# Fitting a nanobody to a fungal glutaredoxin surface

The site on this glutaredoxin domain-containing protein from Geotrichum candidum posed a largely polar problem. Its helices and loops presented charges of both signs, backbone groups and a tyrosine ring, so a binder had to replace the hydrogen bonds these groups would otherwise make with water.

Target sequence: MANQQLRAKIEATIKEFPVVVYSKSYCPYCQRTKALLRSLDVEGLKVFELDTLGDEGKQIQDELYEITGQRTVPNIFIGGKHIGGNSDLQQLESSGKLKDLLKEAGAL

Starting nanobody (VHH): QVQLVESGGGLVQAGGSLRLSCAASGSTLSDYDSGWYRQAPGKQRELVAAIGVRGGIDYADSVKGRFTLSRDNAKNTVYLQMNSLKPEDTAVYYCNVHAYEDYWGQGTQVTVSS

A model of the two together, with the target as the first chain:
Amino acid sequence: MANQQLRAKIEATIKEFPVVVYSKSYCPYCQRTKALLRSLDVEGLKVFELDTLGDEGKQIQDELYEITGQRTVPNIFIGGKHIGGNSDLQQLESSGKLKDLLKEAGAL
Amino acid sequence: QVQLVESGGGLVQAGGSLRLSCAASGSTLSDYDSGWYRQAPGKQRELVAAIGVRGGIDYADSVKGRFTLSRDNAKNTVYLQMNSLKPEDTAVYYCNVHAYEDYWGQGTQVTVSS
Repeated sequence: MANQQLRAKIEATIKEFPVVVYSKSYCPYCQRTKALLRSLDVEGLKVFELDTLGDEGKQIQDELYEITGQRTVPNIFIGGKHIGGNSDLQQLESSGKLKDLLKEAGAL
Repeated sequence: QVQLVESGGGLVQAGGSLRLSCAASGSTLSDYDSGWYRQAPGKQRELVAAIGVRGGIDYADSVKGRFTLSRDNAKNTVYLQMNSLKPEDTAVYYCNVHAYEDYWGQGTQVTVSS
């Protein structure tokens, strides 16, 4: 019951915003992700700092694991698609694919 | 309990090669970002290379083209192939698994002599 409601909220968020990053404010991997996305001036970036949300932040992280198979932050979605973590995002940029994906999502 | 066992460090002359290994137990590496950081004396620990849950690899600019990160999921092991080594690569290399908490190996010394 609680997991179903939380899953619905997460899925709605991922659909609503072109770029969603589930993050923790102290995490160096999350900082690398946010720095890259900010350097590209993306529109519709929604960041959730899970470490500031108490128990709900932990529940979100657990539910993201159930949805995606990824337990960790950053947990990144672009255009409703699960991108993965920082290393996955960085490879999209270095391979020249990130900007196209952002344009398809309406974030550029 | 996550345990990370590093091996493969040592002394090598400039231009040489080393291969670092990190075998994990207590967690499945493919569920997490994992890889290698390094720390030279008097410097902050810095990323060398990490592989993500979807297989993307983030290399530090200073090692691109010289180092190759790979992961063997069947052996639950991540490898760093280091070619064309330079004295500037001298550091303690740490295996990292980025989970809810970061897990670190004890470190393996890499020393590159000129």

All structures and binding outcomes here were predicted by a computer model, and none was measured. Residues are numbered sequentially along each chain, without an antibody numbering scheme. A script chose the mutations, applying each set to the working design, meaning the best design up to that point.

## R54G

The first variant removed the side chain of Arg54 in CDR2, which lay against target Ile83, Gly84 and Asp88 while its backbone hydrogen-bonded to Asp88. The mutation was predicted to weaken binding and was dropped. The model could not place the variant reliably, but lost packing and a more flexible loop were plausible causes.

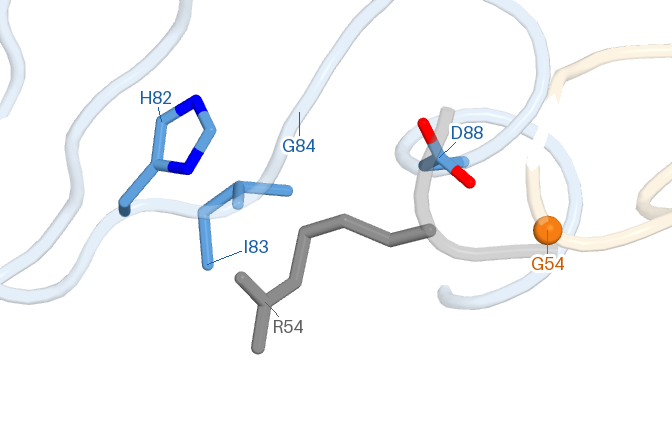
R54G beside target His82, Ile83, Gly84 and Asp88, with the old side chain in gray, the new residue in orange and target residues in blue. Throughout, dashed lines are the polar contacts of just the one model drawn; a bond that most other predictions lack is treated as absent in the text.

## D33E

Asp33 in CDR1 rested on target Tyr29, hydrogen-bonded to Ser87 and sat near the like charge of Asp88. Lengthening it to glutamate gave a predicted gain, and D33E entered the working design. Glu33 kept the Tyr29 and Ser87 contacts, adding packing on Ser87 and a bond to its backbone. The extra methylene probably let the carboxylate reach that backbone and eased repulsion from Asp88.

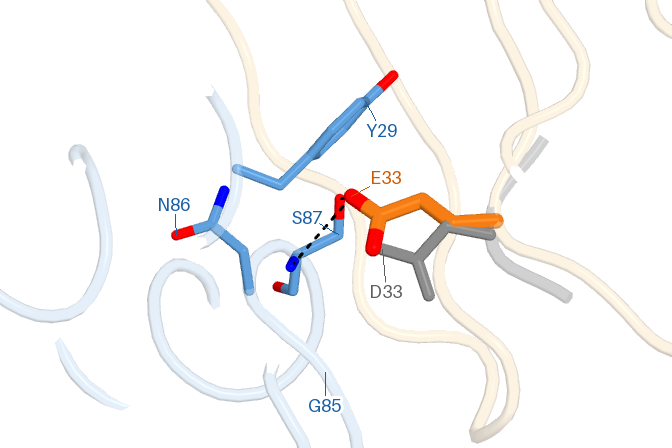
D33E with target Tyr29, Gly85, Asn86 and Ser87.

## I51H + I57V

In CDR2, Ile51 only grazed target Ser87, and Ile57 bonded to target Gln91 through its backbone. Histidine and valine in their places left predicted binding about the same, and neither was kept. Both contacts persisted, suggesting that these side chains contributed little to the interface.

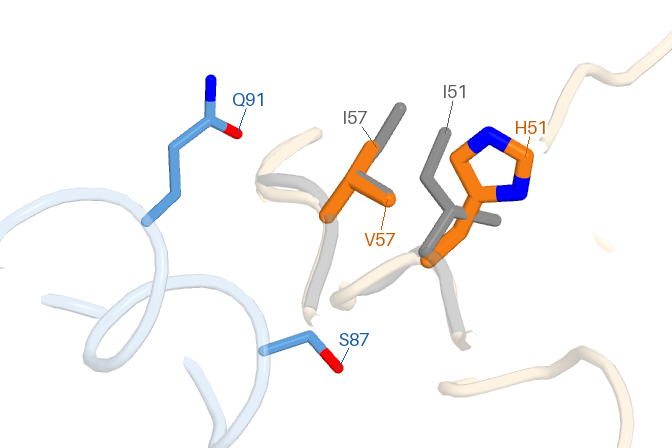
I51H + I57V with target Ser87 and Gln91.

## N96V + D102V

Valines replaced CDR3 residues Asn96, which hydrogen-bonded to target Tyr29, and Asp102, which brushed the same tyrosine. A large predicted loss ruled the pair out. No dependable binding geometry emerged. Valine's side chain cannot supply asparagine's hydrogen bond, a possible cause, although neither mutation was tested alone.

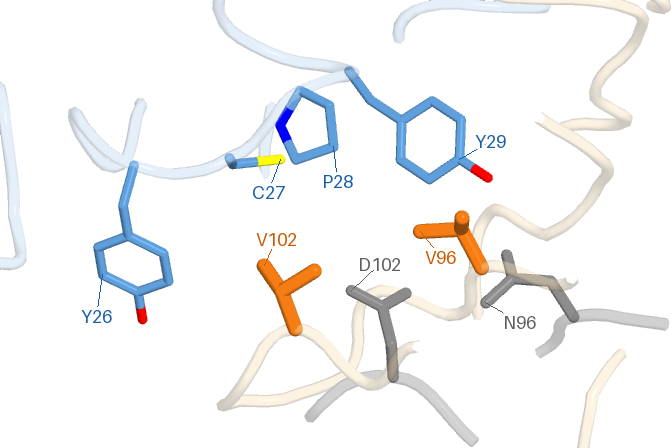
N96V + D102V with target Tyr26, Cys27, Pro28 and Tyr29.

## E33L

Binder Glu33, packed against target Tyr29 and Ser87 and hydrogen-bonded to the latter, became leucine. This was predicted to impair binding severely, so glutamate stayed. The variant's position on the target was uncertain. Leucine offers bulk but no side-chain acceptor, which probably suited the polar groups of Ser87 poorly.

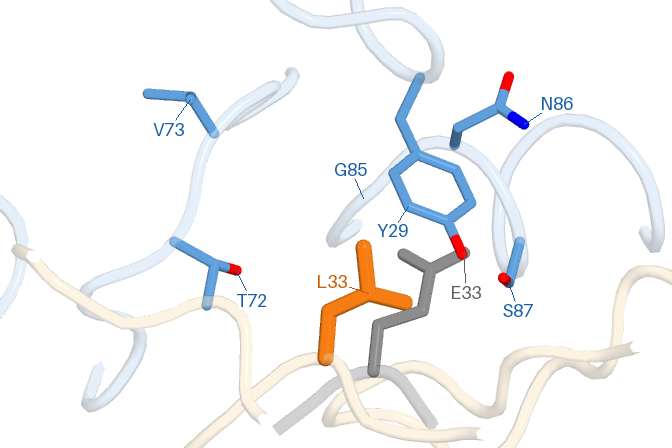
E33L with target Tyr29, Thr72, Val73 and Gly85 through Ser87.

## D58Y

Asp58 in CDR2 formed a salt bridge with target Arg32, hydrogen-bonded to Asn86 and lay against Ser87 and Gln90. Tyrosine here was predicted to weaken binding and was discarded. Tyr58 retained only the packing. Binder Ile57 also lost its bond to target Gln91, while binder Arg54 gained packing on His82. The ring apparently could not compensate for the carboxylate's polar contacts.

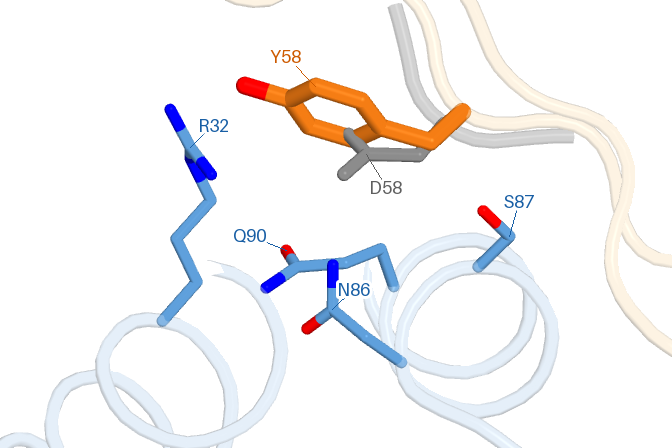
D58Y with target Arg32, Asn86, Ser87 and Gln90.

## R54K + H98Q

Binder Arg54 lay along target Ile83, Gly84 and Asp88, with hydrogen bonds to His82 and Asp88. His98 in CDR3 rested on target Tyr29 and bonded to the Val73 backbone. Changing them to lysine and glutamine was predicted to strengthen binding, and both mutations were carried forward.

Lys54 packed against His82, Ile83 and Asp88, bonded to the His82 backbone and kept its own backbone bond to Asp88. Gln98 stayed on Tyr29 without the Val73 bond. In CDR1, Asp31 gained packing, a salt bridge and a backbone-to-backbone hydrogen bond with target Arg71. That new anchor may have explained the gain, but neither mutation could be credited alone.

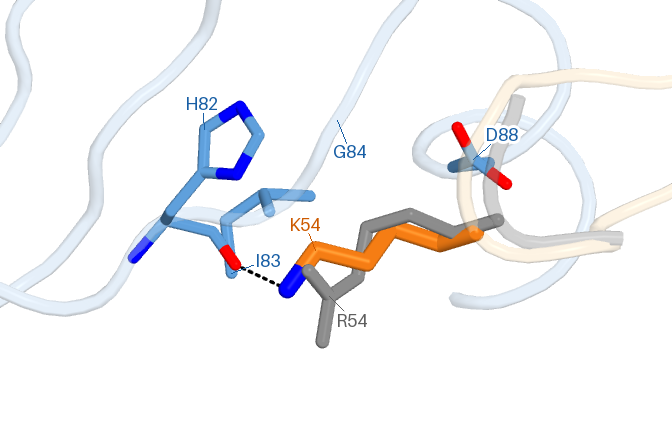
R54K with target His82, Ile83, Gly84 and Asp88.

## D31R

This variant reversed the charge of binder Asp31, which held target Arg71 and hydrogen-bonded to Tyr65. The predicted loss was large, and aspartate was retained. Arg31 merely skimmed target Gly69, although binder Tyr100 gained contact with Arg71. Turning a salt bridge into a meeting of positive charges probably broke this CDR1 anchor.

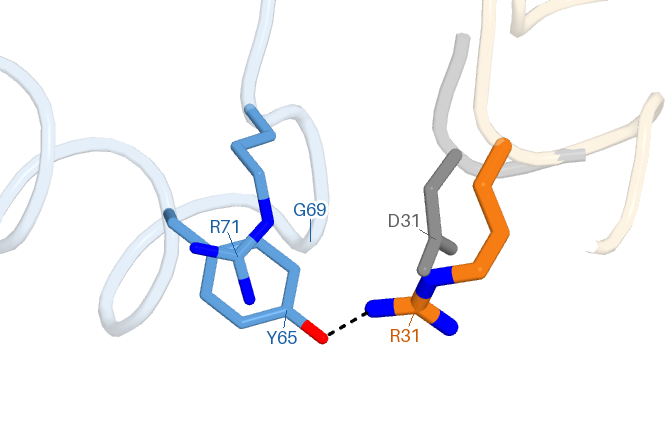
D31R with target Tyr65, Gly69 and Arg71.

## Y100N

Tyr100 in CDR3, by now only in marginal contact with target Lys24 and Gln61, became asparagine. Predicted binding was essentially unchanged, and the working design kept tyrosine. Asn100 hydrogen-bonded to Lys24, but that bond may have offered little advantage over hydration.

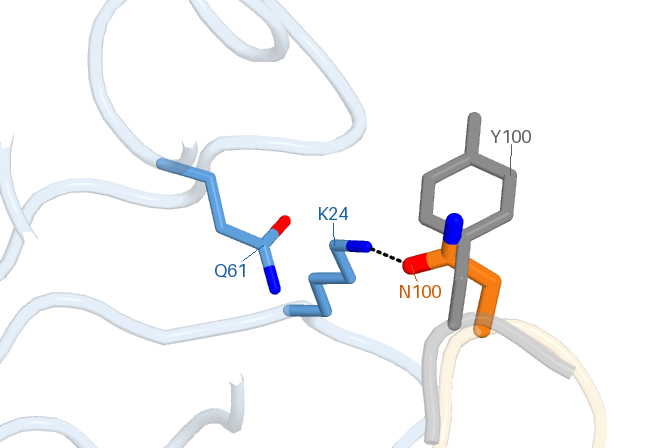
Y100N with target Lys24 and Gln61.

## A99R

Ala99 in CDR3 scarcely reached target Thr72. Arginine in its place was predicted to impair binding and was not adopted. Arg99 made no more of Thr72, and although binder Lys54 gained packing on Gly84, binder Asp31 lost its hold on target Arg71. The added bulk or positive charge probably disturbed that pairing.

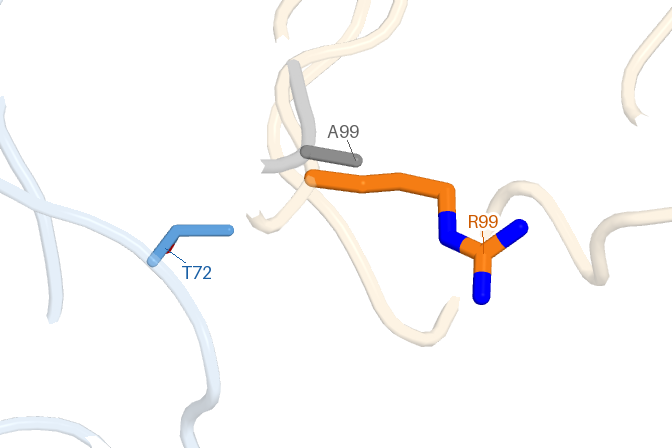
A99R with target Thr72.

## G56H

Gly56 in CDR2 hydrogen-bonded to target Asp88 through its backbone. Introducing histidine brought a large predicted loss, leaving the working design as it was. The model found no convincing arrangement of the complex. A side chain may have crowded the turn or disfavored backbone angles that glycine adopts easily.

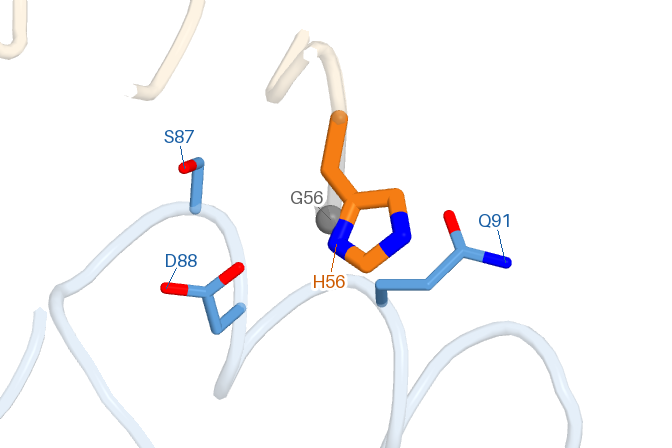
G56H with target Ser87, Asp88 and Gln91.

## E33S

Binder Glu33 now bonded to the backbones of target Asn86 and Ser87 and to the Ser87 side chain, while still resting on Tyr29. Shortening it to serine was predicted to weaken binding greatly, and the variant was set aside. Its bound structure remained unresolved. Serine can hydrogen-bond, but probably lacked the reach and charge this spot favored.

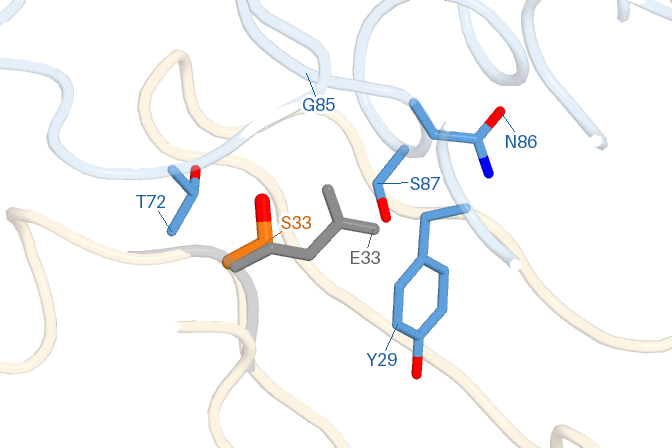
E33S with target Tyr29, Thr72 and Gly85 through Ser87.

## Y32S

Tyr32 in CDR1 lay against target Arg71 and Thr72. Trimming it to serine was predicted to improve binding, and Y32S joined the working design. Ser32 hardly touched either residue. However, binder Glu33 gained a backbone bond to Thr72 and packing on Asn86, and the binder's Tyr100 backbone bonded to target Lys24. Removing the ring seemed to let the loops settle more closely.

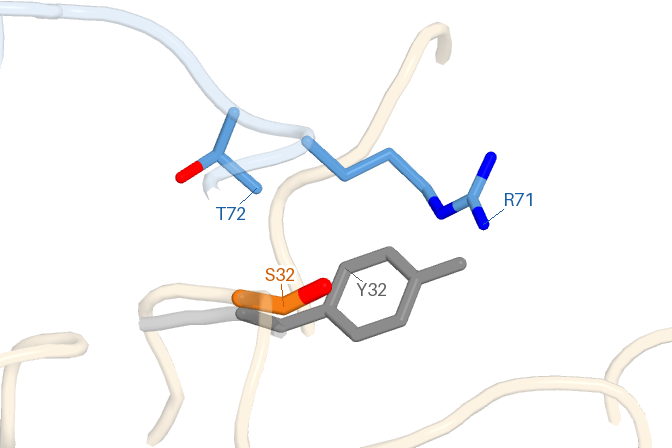
Y32S with target Arg71 and Thr72.

## K54N

Asparagine replaced binder Lys54, which stretched across target His82, Ile83 and Asp88 and bonded to the His82 backbone. The result was a predicted loss, so lysine remained. Asn54 bonded to the Ile83 backbone and preserved its own backbone bond to Asp88, but the packing disappeared. Together with R54G, this suggested a preference for a long, basic side chain.

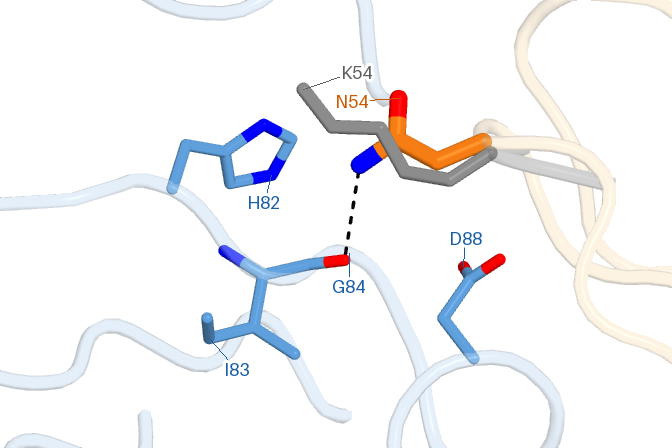
K54N with target His82, Ile83, Gly84 and Asp88.

## D58F

Binder Asp58, still paired with target Arg32 and bonded to Asn86, became phenylalanine. The mutation was predicted to impair binding and was dropped. Phe58 packed against target Arg32, Ser87 and Gln90, and binder Leu47 reached Tyr29. The salt bridge and Asn86 bond vanished, as did binder Ile57's bond to Gln91. As with tyrosine, aromatic packing seemed a poor exchange for the acid.

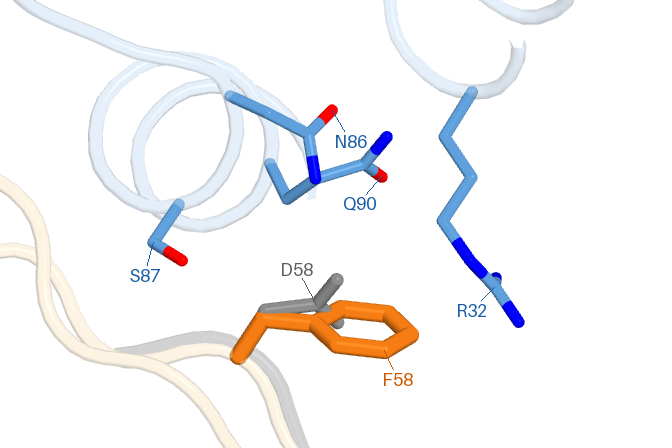
D58F with target Arg32, Asn86, Ser87 and Gln90.

## G56E

Glutamate replaced binder Gly56, whose backbone bonded to target Asp88. Predicted binding fell sharply, and glycine was kept. The variant could not be positioned with confidence. Repulsion from Asp88 may have contributed, but the similar result with histidine pointed to limited room or backbone strain as the shared cause.

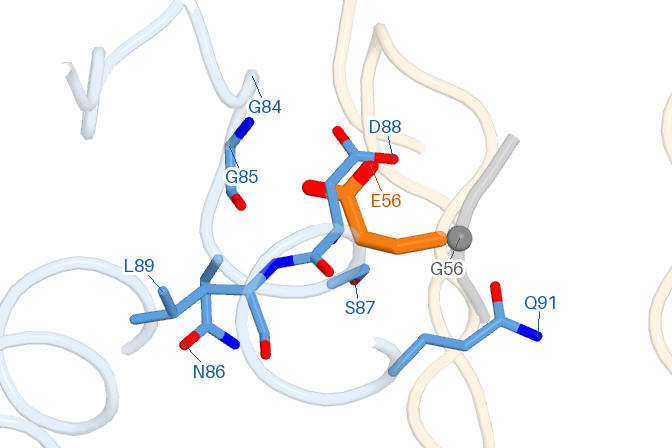
G56E laid onto the earlier design's pose, with target Gly84 through Leu89 and Gln91.

## E33Y

Binder Glu33, now engaging target Tyr29, Thr72, Asn86 and Ser87, became tyrosine. This too was a large predicted loss and was not carried forward. No trustworthy model of the complex resulted. With leucine, serine and tyrosine all faring badly despite their different sizes, the missing carboxylate was the likeliest explanation.

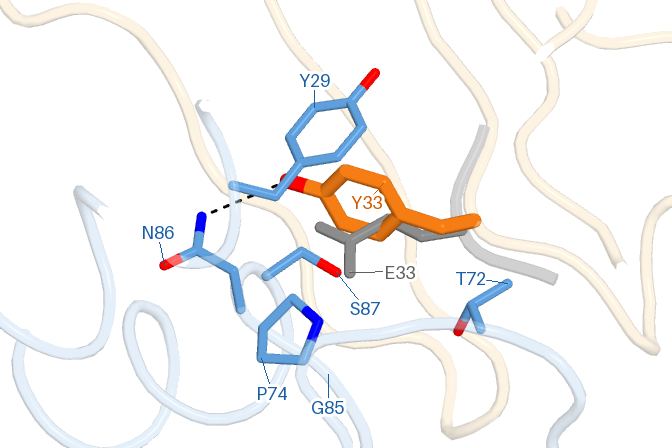
E33Y with target Tyr29, Thr72, Pro74 and Gly85 through Ser87.

## K54R + G56Y

Binder Lys54, lying on target His82, Ile83 and Asp88, reverted to arginine, while Gly56, another backbone partner of Asp88, became tyrosine. The pair was predicted to weaken binding severely and was rejected.

Arg54 formed a salt bridge with Asp88 and bonded to the Ile83 backbone. Tyr56 leaned on target Gln91 but lost the Asp88 bond. Binder Gly52, Gln98 and Tyr100 gained contacts, whereas CDR1 lost packing on target Tyr65 and backbone bonds to Arg71 and Thr72. A distorted CDR2 turn would fit the other Gly56 variants, though this one did not separate the mutations.

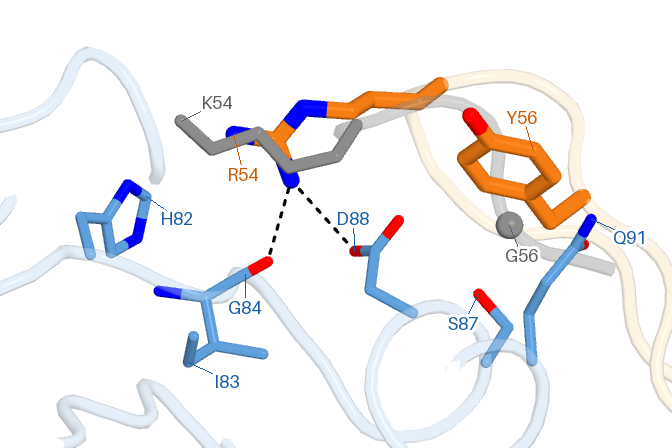
K54R + G56Y with target His82 through Gly84, Ser87, Asp88 and Gln91.

## K54R + Y100E

The same reversion of Lys54, beside target His82 and Ile83, came with glutamate in place of binder Tyr100. That tyrosine now packed against target Gln61 and Asp62 and hydrogen-bonded to Asp62 and Lys24. The combination gave a predicted loss, and neither mutation was kept.

Arg54 packed along His82 through Gly84 and Asp88 without lysine's His82 bond, and Glu100 made no lasting target contact. Binder Glu33 and Tyr37 lost packing on target Tyr29, though Tyr37 gained a hydrogen bond to it, and Glu33 lost its Thr72 bond. Repulsion between Glu100 and target Asp62 was a plausible cause, but was not isolated.

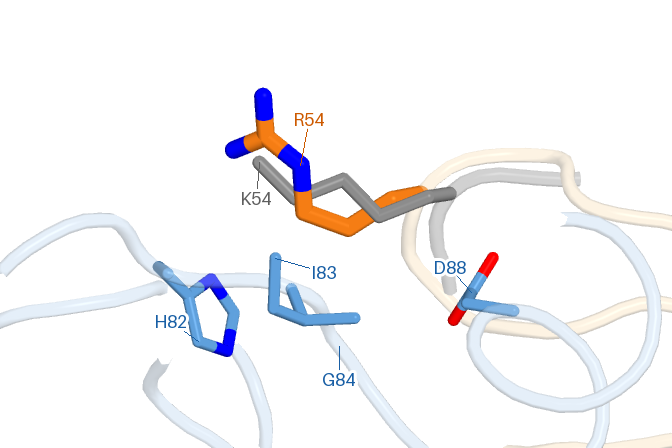
K54R with target His82, Ile83, Gly84 and Asp88.

## The final design

The best design overall was the Y32S variant, carrying Y32S + D33E + R54K + H98Q. It was predicted to bind far better than the starting nanobody, with moderate confidence in its modelled interface.

Final sequence: QVQLVESGGGLVQAGGSLRLSCAASGSTLSDSESGWYRQAPGKQRELVAAIGVKGGIDYADSVKGRFTLSRDNAKNTVYLQMNSLKPEDTAVYYCNVQAYEDYWGQGTQVTVSS

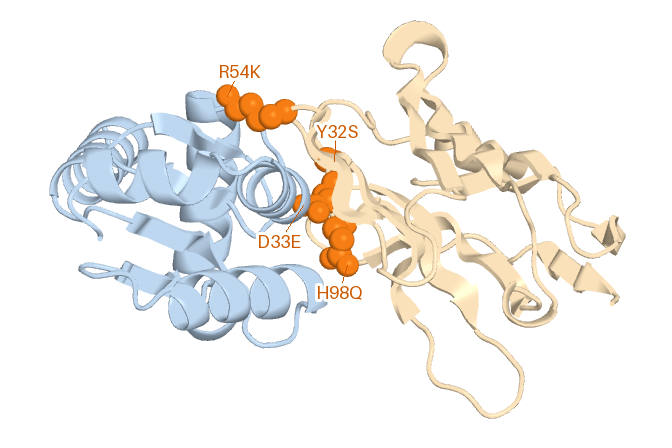
The whole final complex, with the target in pale blue, the binder in pale orange and side chains that differ from the start as orange spheres.

## What this target wanted from a binder

The predictions favored well-placed acids on the binder. Asp31 paired with target Arg71, and Asp58 with target Arg32 and Asn86. Glu33 reached the backbone of target Asn86 and Ser87 at the start of a helix, where free amide groups generally suit a carboxylate, and it fared better than the shorter aspartate.

In CDR2, they favored a long, basic residue at position 54 against target His82 and Ile83, and glycine at 56, within the stretch of backbone that held target Asp88. In CDR1, a small serine at 32 was preferred to tyrosine. Binder Glu33, Tyr37, Ala50 and Gln98 surrounded target Tyr29, with Asn96 supplying a hydrogen bond whose individual value remained untested. Positions 51, 57 and 100 tolerated some change without benefit.

The predictions argued against removing the acids, shortening residue 54, adding a side chain at 56, placing arginine at 31 or 99, or putting valine at both 96 and 102. New contacts elsewhere did not make up for disturbing the polar anchors.